The target is a type II toxin-antitoxin system toxin of the RelE/ParE family, from Lactobacillaceae. Its binding site combines an extended N-terminal segment with the face of a helix that carries both hydrophobic and basic side chains. The binder is a 123-residue nanobody (VHH), numbered sequentially rather than by an antibody convention.

Target sequence: MVNINKELIQKELNKLKQKDNKEYQQIERLIFALSLRGRDLNRPQAASLRDDIYELRPKKHRVLYTFLGDDVVLLSICIKSGSKVSSKDFELALKRKKNILF

Starting binder sequence: QVQLQESGGGLVQAGDSLRLSCAASGRGASDYYMGWFRQAPGKEREFVAASYWGTSYADSVKGRFTISRNNAKNTVYLQMNSLKPEDTAVYYCVAFKYTLGFSSSFVTIEYYWGQGTQVTVSS

A model of the two together, with the target as the first chain:
């Protein structure tokens, strides 16, 4: 079990709750599953990307996250676009990950 | 405080079945979700199954293990079929719920562990 920090994406989550509550609820269920299972969470709910960055897999979005000891930090949320997270969306998550290490 | 009492462990042969039970008691016990973790000798405690607003299983036990809950008794069950030697472990019941920190942006799990029950599967 792991603690989850949503601060970096909380504004986006609040907007999504208003815009598309069904998608928001699915994301919250995935965050709960992640808090329970940690690194054991796998497809179809989550997947590993690279550089110790992972994705939660709701219907319309991807939520990028990383581990910091026994904690999880949610790094970014992006719209699902094809089969892969775009280079631009991944680089935002990677930039934010580097910032929490310092 | 929530107290957990596991039962149903034992020594069985490969291919056998066992049913684990865990009863939760104490203040607010009905407010907790319940699940099972296990720890094999020399390994870290790993997730097995949980009952919350659905069910969730580790890949290694899908199709063989079934979690169920009797809410009136605050009791969770783990039906373990087609047991393999690699299922040998101490099985821990867990009661857990989602707790928010000082701001809604922090998620913590409040949890209580049982004492564990030994399951041994011989070949």
């Amino acid at each position: 079990m792991v603690n989850i920090n949503k601060e970096l994406i909380q504004k986006e989550l609040n907007k999504l709750k208003q815009k598309d509550n069904k998608e928001y609820q699915q994301i919250e269920r995935l965050i709960f599953a992640l808090s329970l299972r940690g690194r054991d969470l796998n497809r179809p709910q989550a997947a590993s990307l690279r550089d110790d960055i992972y994705e939660l897999r709701p219907k319309k979005h991807r939520v990028l996250y990383t581990f910091l000891g026994d904690d999880v930090v949610l790094l970014s949320i992006c719209i699902k676009s094809g089969s892969k997270v775009s280079s631009k969306d991944f680089e935002l998550a990677l930039k934010r990950k580097k910032n929490i290490l310092f | 405080q929530v107290q957990l009492q596991e039962s149903g462990g034992g020594l069985v042969q490969a291919g056998d079945s066992l049913r684990l039970s865990c009863a939760a008691s104490g203040r607010g016990a009905s407010d907790y979700y319940m699940g099972w973790f296990r720890q094999a000798p020399g390994k870290e405690r790993e997730f097995v199954a949980a009952s919350y607003w659905g069910t969730s299983y580790a890949d290694s036990v899908k199709g063989r293990f079934t979690i169920s809950r009797n809410n009136a008794k605050n009791t969770v069950y783990l039906q373990m079929n087609s047991l393999k030697p690699e299922d040998t472990a101490v099985y821990y019941c867990v009661a857990f719920k989602y707790t928010l920190g000082f701001s809604s942006s922090f998620v913590t799990i409040e949890y209580y562990w049982g004492q564990g029950t030994q399951v041994t599967v011989s070949s």

In the starting complex, binder residues Y33, F47, Y52, W53, F96 and Y98 gather around F32 and L36 of the target helix. The binder's CDR3 loop pairs with the N-terminal segment, S105 and V107 forming backbone hydrogen bonds with target K6 and I4, respectively. Target M1 lies among binder F37, V94, F96, I109, Y111 and W113.

All structures described here, and all gains, losses and neutral outcomes, are computed rather than measured. Each variant is made from and compared with the baseline, the best design so far.

## Variant 1: I109P

The first substitution is I109P, and predicted binding worsens. In the baseline, this CDR3 isoleucine rests against target M1 and S35. The variant cannot be placed reliably on the target, so its contacts are unknown, but proline removes a backbone NH and restricts the chain in ways that may not suit this stretch. The starting design is kept.

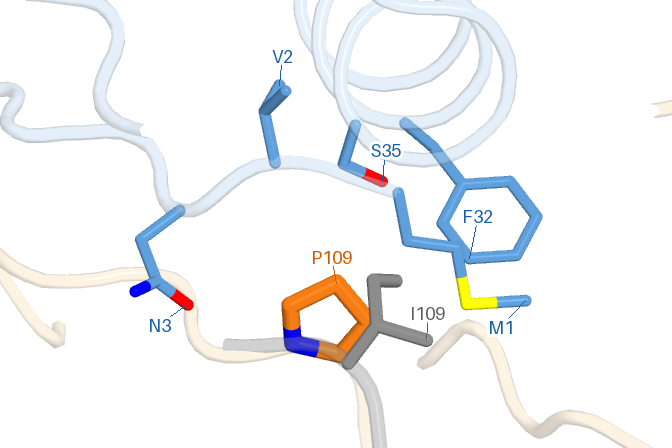
I109P near target M1, V2, N3, F32 and S35, with the old side chain gray, the new one orange and target residues blue. These views use one predicted model apiece and draw its polar contacts as dashes; the description keeps to bonds found in a majority of the models.

## Variant 2: W53D/S56Q/A58W

W53D/S56Q/A58W, within the binder's CDR2, is predicted to disfavor binding. Beforehand, W53 lies against target R29 and F32, S56 hydrogen-bonds to target R37, and A58 grazes target R37 and D40. No dependable arrangement emerges for the variant. Lost aromatic packing, a disturbed hydrogen bond or crowding by the new tryptophan could each contribute, and the set is dropped.

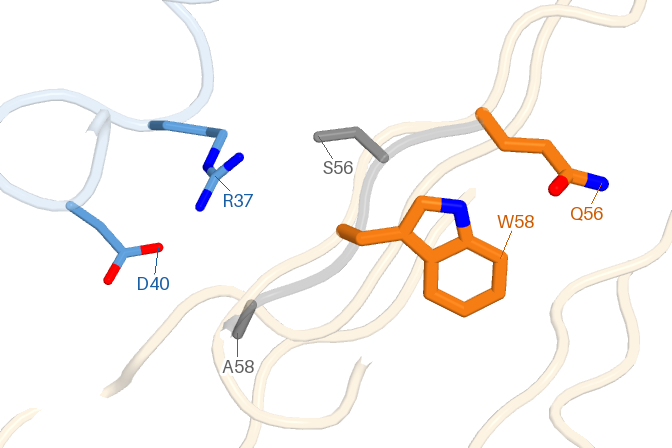
A58W and S56Q near target R37 and D40, with the variant laid onto the earlier design's pose.

## Variant 3: V107E

For V107E, the computed verdict is detrimental. Binder V107 pairs its backbone with target I4 and sets its side chain against I4 and K6. The glutamate variant has no trustworthy bound geometry. Although the target lysine might seem a natural partner, the cost of bringing a carboxylate into partly nonpolar surroundings plausibly outweighs any attraction. Valine stays.

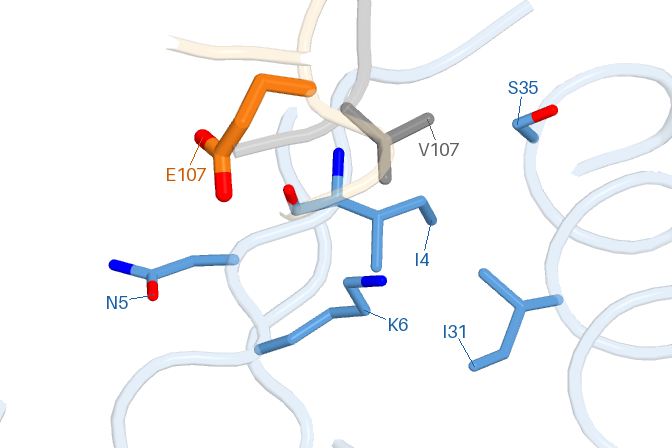
V107E, superposed on the earlier design's pose, among target I4, N5, K6, I31 and S35.

## Variant 4: S56D

The S56D change greatly helps predicted binding. Where the CDR2 serine offers target R37 a hydrogen bond, aspartate both packs against the arginine and forms a salt bridge with it. A short carboxylate complements the guanidinium group in charge and hydrogen bonding alike, which probably explains the gain. The S56D design becomes the baseline.

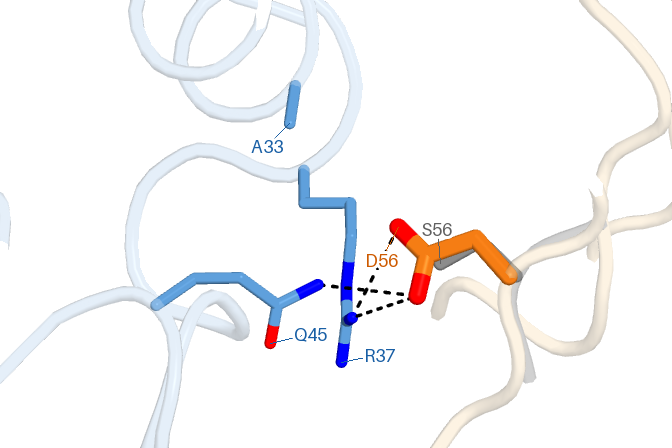
S56D with target A33, R37 and Q45.

## Variant 5: V94L/S105N/V107I

With V94L/S105N/V107I, binding is expected to stay about the same. All three CDR3 positions keep their target partners: L94 meets M1, N105 meets K6 and E7, and I107 meets I4 and K6. Both backbone pairings survive, as they need no particular side chain. Elsewhere, binder Y98 gains a hydrogen bond to the backbone of target F32, while some packing on target M1 and F32 is lost. The baseline is unchanged.

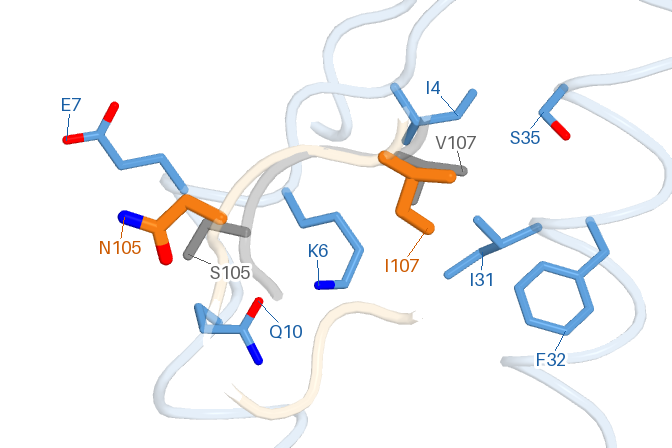
V107I and S105N beside target I4, K6, E7 and Q10.

## Variant 6: S103G

Predicted binding after S103G is on par with the baseline. The CDR3 serine has no persistent contact with the target, and glycine only brushes target Q10. Removing this side chain appears to cost little and offer little, and the substitution is not adopted.

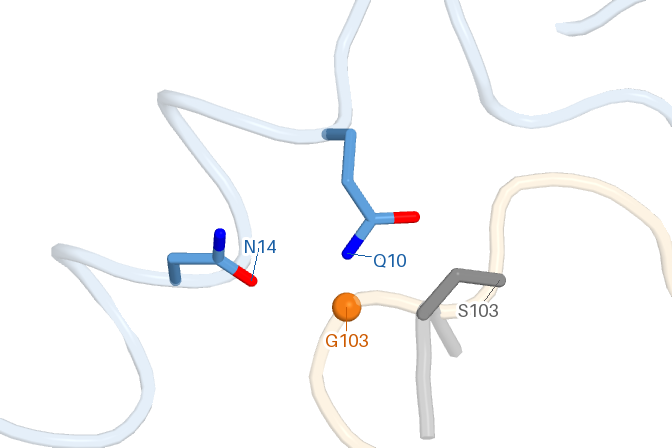
S103G near target Q10 and N14, with the old binder laid onto the new pose.

## Variant 7: Y98F/F106Y/T108R

The substitutions here are Y98F/F106Y/T108R, and predicted binding improves. Binder F106 lies against target N5 and E7, whereas Y106 lies along N3, I4 and N5 and hydrogen-bonds to target D71. Tyrosine suits such a spot by combining a flat packing surface with a hydroxyl donor. Binder position 98 gives up a hydrogen bond to target E28, keeps F32 and adds S35, while position 108 only skims target N3 before and after.

Nearby, binder I109 gains a backbone hydrogen bond to target N3 but leaves S35, and binder F96 leaves target F32. Closer pairing with the N-terminal strand may explain the benefit, although no single substitution can take the credit. All three join D56 in the new baseline.

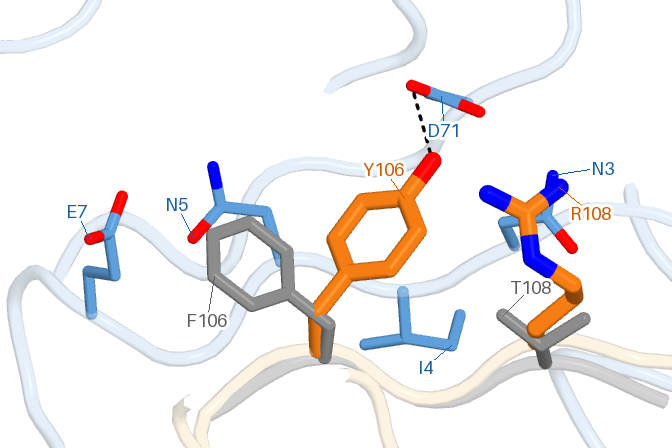
F106Y and T108R with target N3, I4, N5, E7 and D71.

## Variant 8: I109P

I109P, within CDR3 of the updated baseline, is predicted to disfavor binding. Isoleucine contacts target M1 and L36 and makes a backbone hydrogen bond to N3. Proline sits against target M1, V2 and N3 but lacks that bond, consistent with its missing NH. Binder W113 also loses target M1, and new contacts from binder F96 to M1 and F32 apparently do not compensate. Proline thus fares poorly in two backgrounds, and I109 stays.

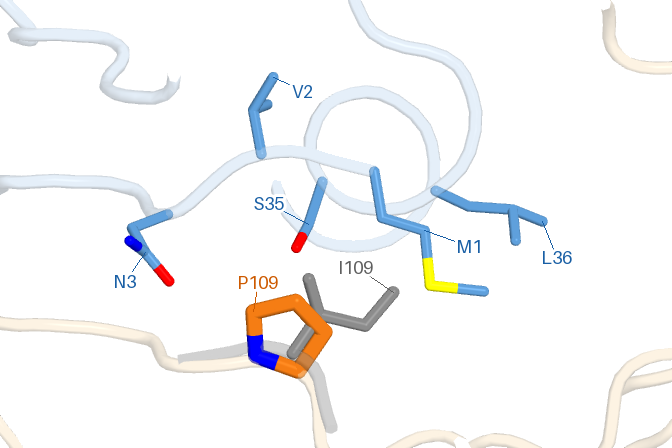
I109P beside target M1, V2, N3, S35 and L36.

## Variant 9: F96L/Y106W/V107Y

For F96L/Y106W/V107Y, the computed verdict is strongly detrimental. Binder W106 still covers the target strand and touches D71, but the hydrogen bond to D71 is gone. Y107 keeps its backbone pairing while trading target F32 for I31, and L96 reaches target M1 and F32 as well as L36. Among other shifts, binder W53 loses target F32 and binder V94 loses M1. Two adjacent, enlarged side chains may distort the fit, though the contacts single out no cause. The baseline stands.

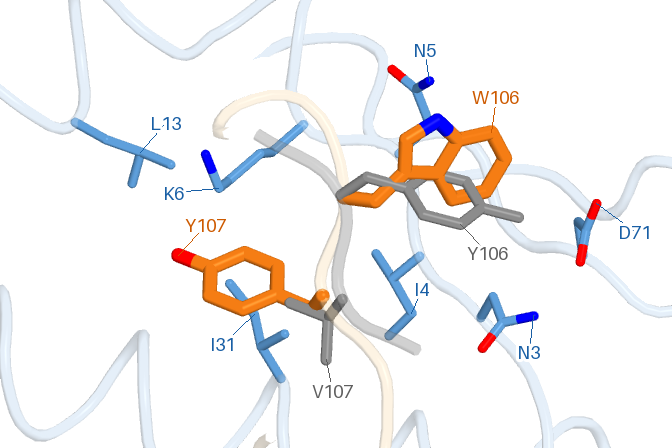
V107Y and Y106W among target N3, I4, N5, K6, I31 and D71.

## Variant 10: S105P/Y106R/I109P

The S105P/Y106R/I109P change hurts predicted binding. Binder P105 keeps the backbone bond to target K6 but loses serine's hydrogen bond to Q10. R106 forms a salt bridge with target E7 while giving up N3, I4 and D71, and P109 again lacks the backbone bond to target N3. Since I109P is unfavorable alone, it may suffice to explain the result, leaving the other two substitutions unresolved. None is kept.

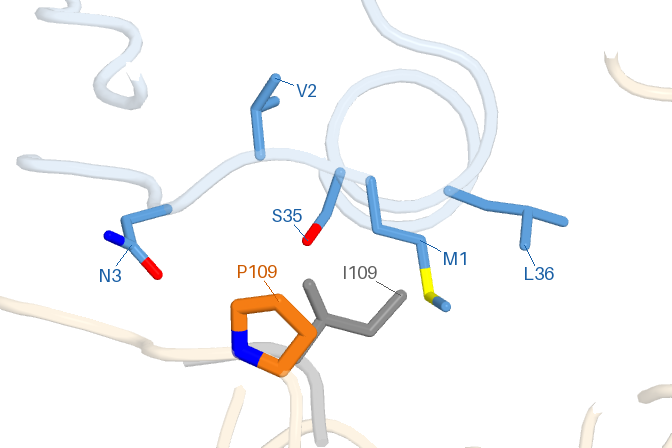
I109P with target M1, V2, N3, S35 and L36.

## Variant 11: D59L/F98V/V107T

If D59L/F98V/V107T is introduced, modelled binding is essentially untouched. Binder position 59 loses only glancing contacts with target N42 and R43. V98 still reaches target F32, though not S35, and T107 keeps its backbone bond to target I4 without valine's packing. New contacts, including binder F96 with target F32 and a hydrogen bond from binder Y106 to target N3, may offset these losses. The baseline is retained.

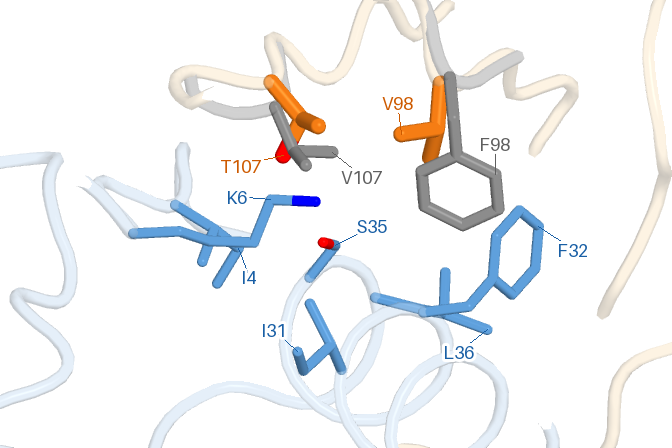
V107T and F98V near target I4, K6, I31, F32, S35 and L36.

## Variant 12: W53D

After W53D, predicted binding roughly matches the baseline. The CDR2 tryptophan spans target R29 and F32, whereas aspartate leaves F32 and forms a salt bridge with R29. Charge pairing seems to replace aromatic packing at about equal value, so a new salt bridge need not bring a gain. This also hints that S56Q or A58W lies behind the loss in variant 2, although the background differs. W53 stays.

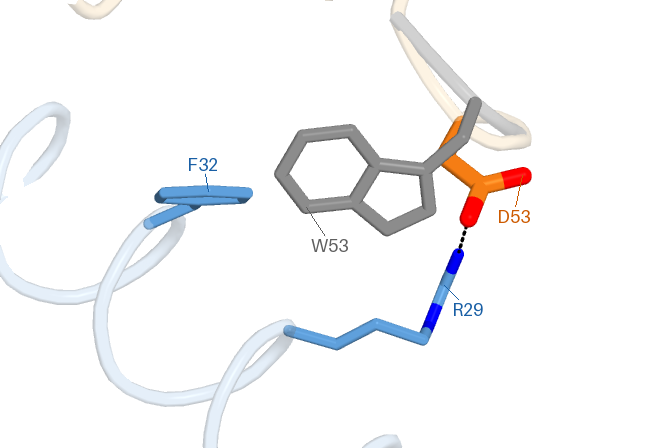
W53D with target R29 and F32.

## Variant 13: V94L/R108Y/I109Y

In the case of V94L/R108Y/I109Y, predicted binding worsens sharply. Binder L94 still meets target M1, and Y108 remains at the fringe of target N3. Y109 keeps M1 and the backbone bond to N3, but exchanges target L36 for F32 and S35, hydrogen-bonding to the latter. Meanwhile, binder F37, F98 and Y106 lose target L36, S35 and I4, respectively, although other contacts appear. The larger ring at 109 may displace its neighbors, but it is not tested alone. The set is discarded.

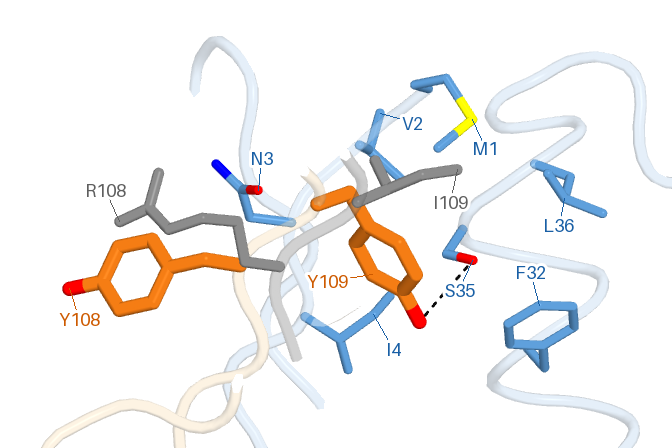
I109Y and R108Y among target M1, N3, I4, F32, S35 and L36.

## Variant 14: D59Q/Y106I/R108W

D59Q/Y106I/R108W, spanning CDR2 and CDR3, has a neutral influence on predicted binding. Binder Q59 remains marginal to target N42 and R43. I106 keeps only target N5, losing N3, I4 and the D71 hydrogen bond, and binder S105 loses its bond to target Q10. W108, however, packs against target N3, which arginine only skims. Either this compensates or the tyrosine's contacts are dispensable. The baseline does not change.

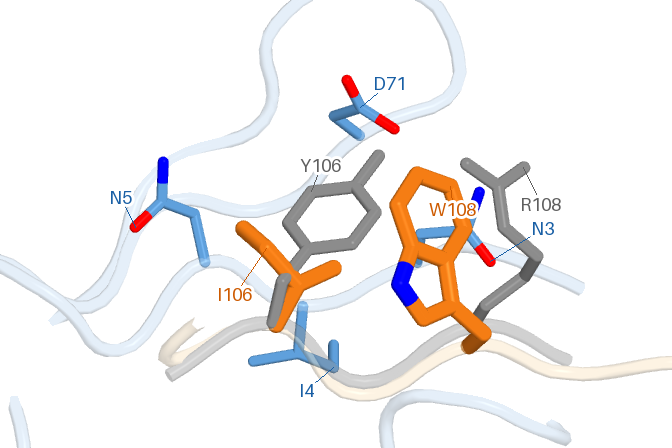
Y106I and R108W with target N3, I4, N5 and D71.

## Variant 15: S104Y

For S104Y, the computed verdict is inconsequential. Serine and tyrosine alike make only faint contact with target K6 and Q10, suggesting that this CDR3 position gives a ring little to rest on. Binder Y106 adds interactions with target N3 and D71 without evident benefit, and S104 is kept.

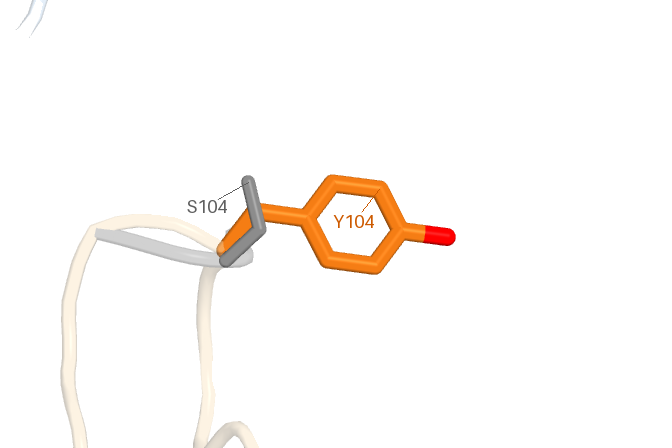
S104Y, with no target residue close enough to be drawn.

## Variant 16: D56S/F98K/R108N

The D56S/F98K/R108N change severely hurts predicted binding. Restoring serine at binder position 56 removes the salt bridge and leaves target R37 scarcely contacted. K98 keeps target F32 but loses S35, and brings a charge to a hydrophobic patch. N108 gains a hydrogen bond to target N3, while binder Y106 shifts from N3 and I4 toward E7. Given variant 4, the lost salt bridge is probably a major cause, though the other substitutions may add to it. The baseline stands.

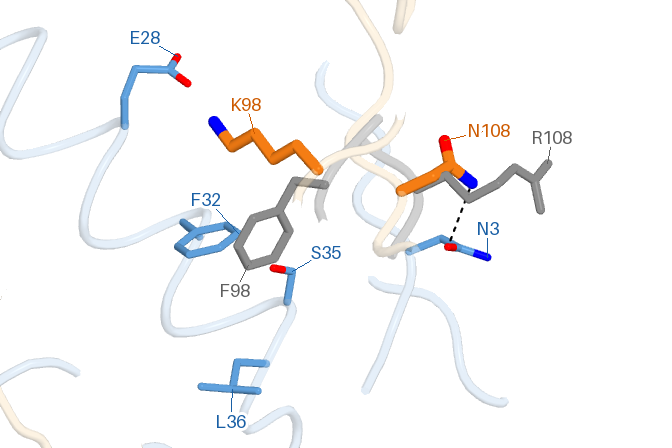
F98K and R108N near target N3, E28, F32, S35 and L36.

## Variant 17: D56N/F96Y/Y106K

With D56N/F96Y/Y106K, binding is expected to be badly compromised. No reliable complex is obtained, so any explanation rests on the baseline contacts. Asparagine lacks the charge that binder D56 presents to target R37, Y96 adds a hydroxyl where phenylalanine meets target L36, and K106 removes the ring lying along the target strand. Neutralizing position 56 fits the earlier pattern, but its share is uncertain. None is adopted.

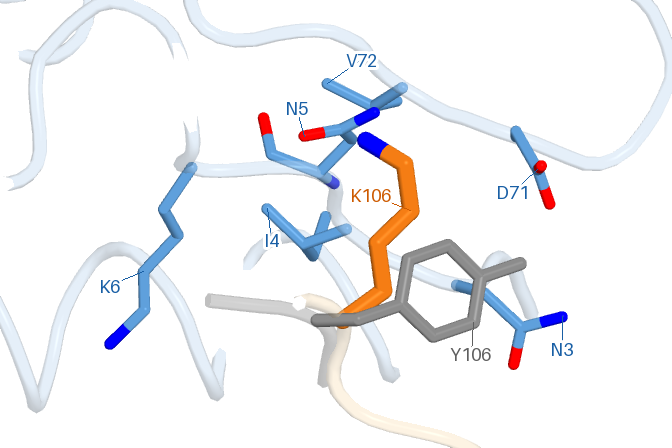
Y106K, overlaid on the earlier design's pose, near target N3, I4, N5, K6, D71 and V72.

## Variant 18: V107G

Predicted binding after V107G is level with the baseline. Glycine loses valine's packing against target I4, K6 and F32 but preserves the backbone bond to I4. Binder F98 now reaches target I4 and I31, and binder F96 reaches F32, perhaps making up for the missing side chain. The loss with V107E may therefore reflect the added glutamate more than the absent valine, although the backgrounds differ. V107 is retained.

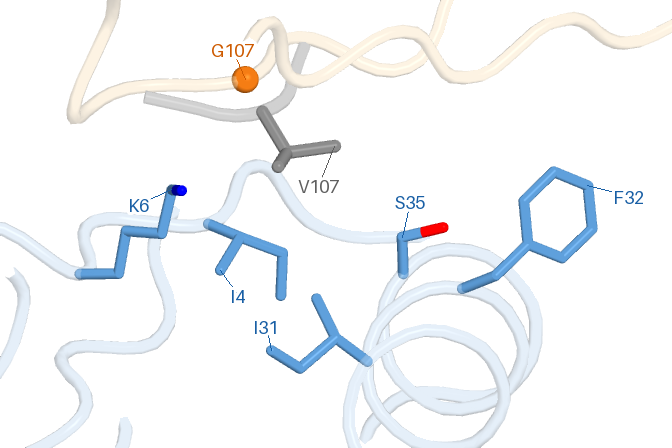
V107G among target I4, K6, I31, F32 and S35.

## The resulting design

The best design is variant 7, which carries S56D/Y98F/F106Y/T108R. It is predicted to bind far better than the starting nanobody, and its interface is modelled with confidence.

Final binder sequence: QVQLQESGGGLVQAGDSLRLSCAASGRGASDYYMGWFRQAPGKEREFVAASYWGTDYADSVKGRFTISRNNAKNTVYLQMNSLKPEDTAVYYCVAFKFTLGFSSSYVRIEYYWGQGTQVTVSS

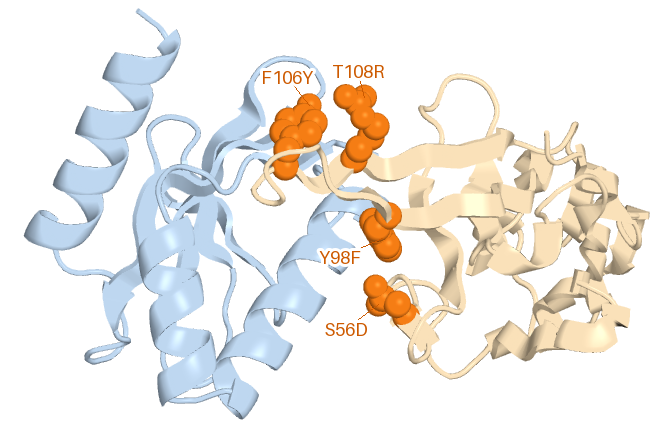
The whole final complex, with the target pale blue, the binder pale orange and the side chains that differ from the start as orange spheres.

## What the target asks of a binder

The predictions most clearly favor aspartate at binder position 56, opposite target R37. The favored designs also retain a hydrophobic surface around target M1, F32 and L36, supplied by framework F37, F47 and W113 together with Y52, W53, V94, F96, F98, I109 and Y111. Within that surface, position 98 accepts valine in combination with other substitutions, and position 53 accepts an aspartate paired with target R29.

Along the target's N-terminal segment, the predictions favor backbone hydrogen bonds from binder positions 105, 107 and 109 to target K6, I4 and N3. Side chains are less constrained at 105 and 107, and the latter tolerates small or aliphatic uncharged residues. Tyrosine at 106, reaching target D71, belongs to a favorable combination but is not indispensable. Peripheral binder positions 59, 103, 104 and 108 show no clear preference.

The substitutions to avoid, on these predictions, are proline at 109, glutamate at 107 and any that remove the negative charge at 56. Tyrosine at 107 or 109, lysine at 98 and replacement of F96 also warrant caution, although each appears only alongside other substitutions.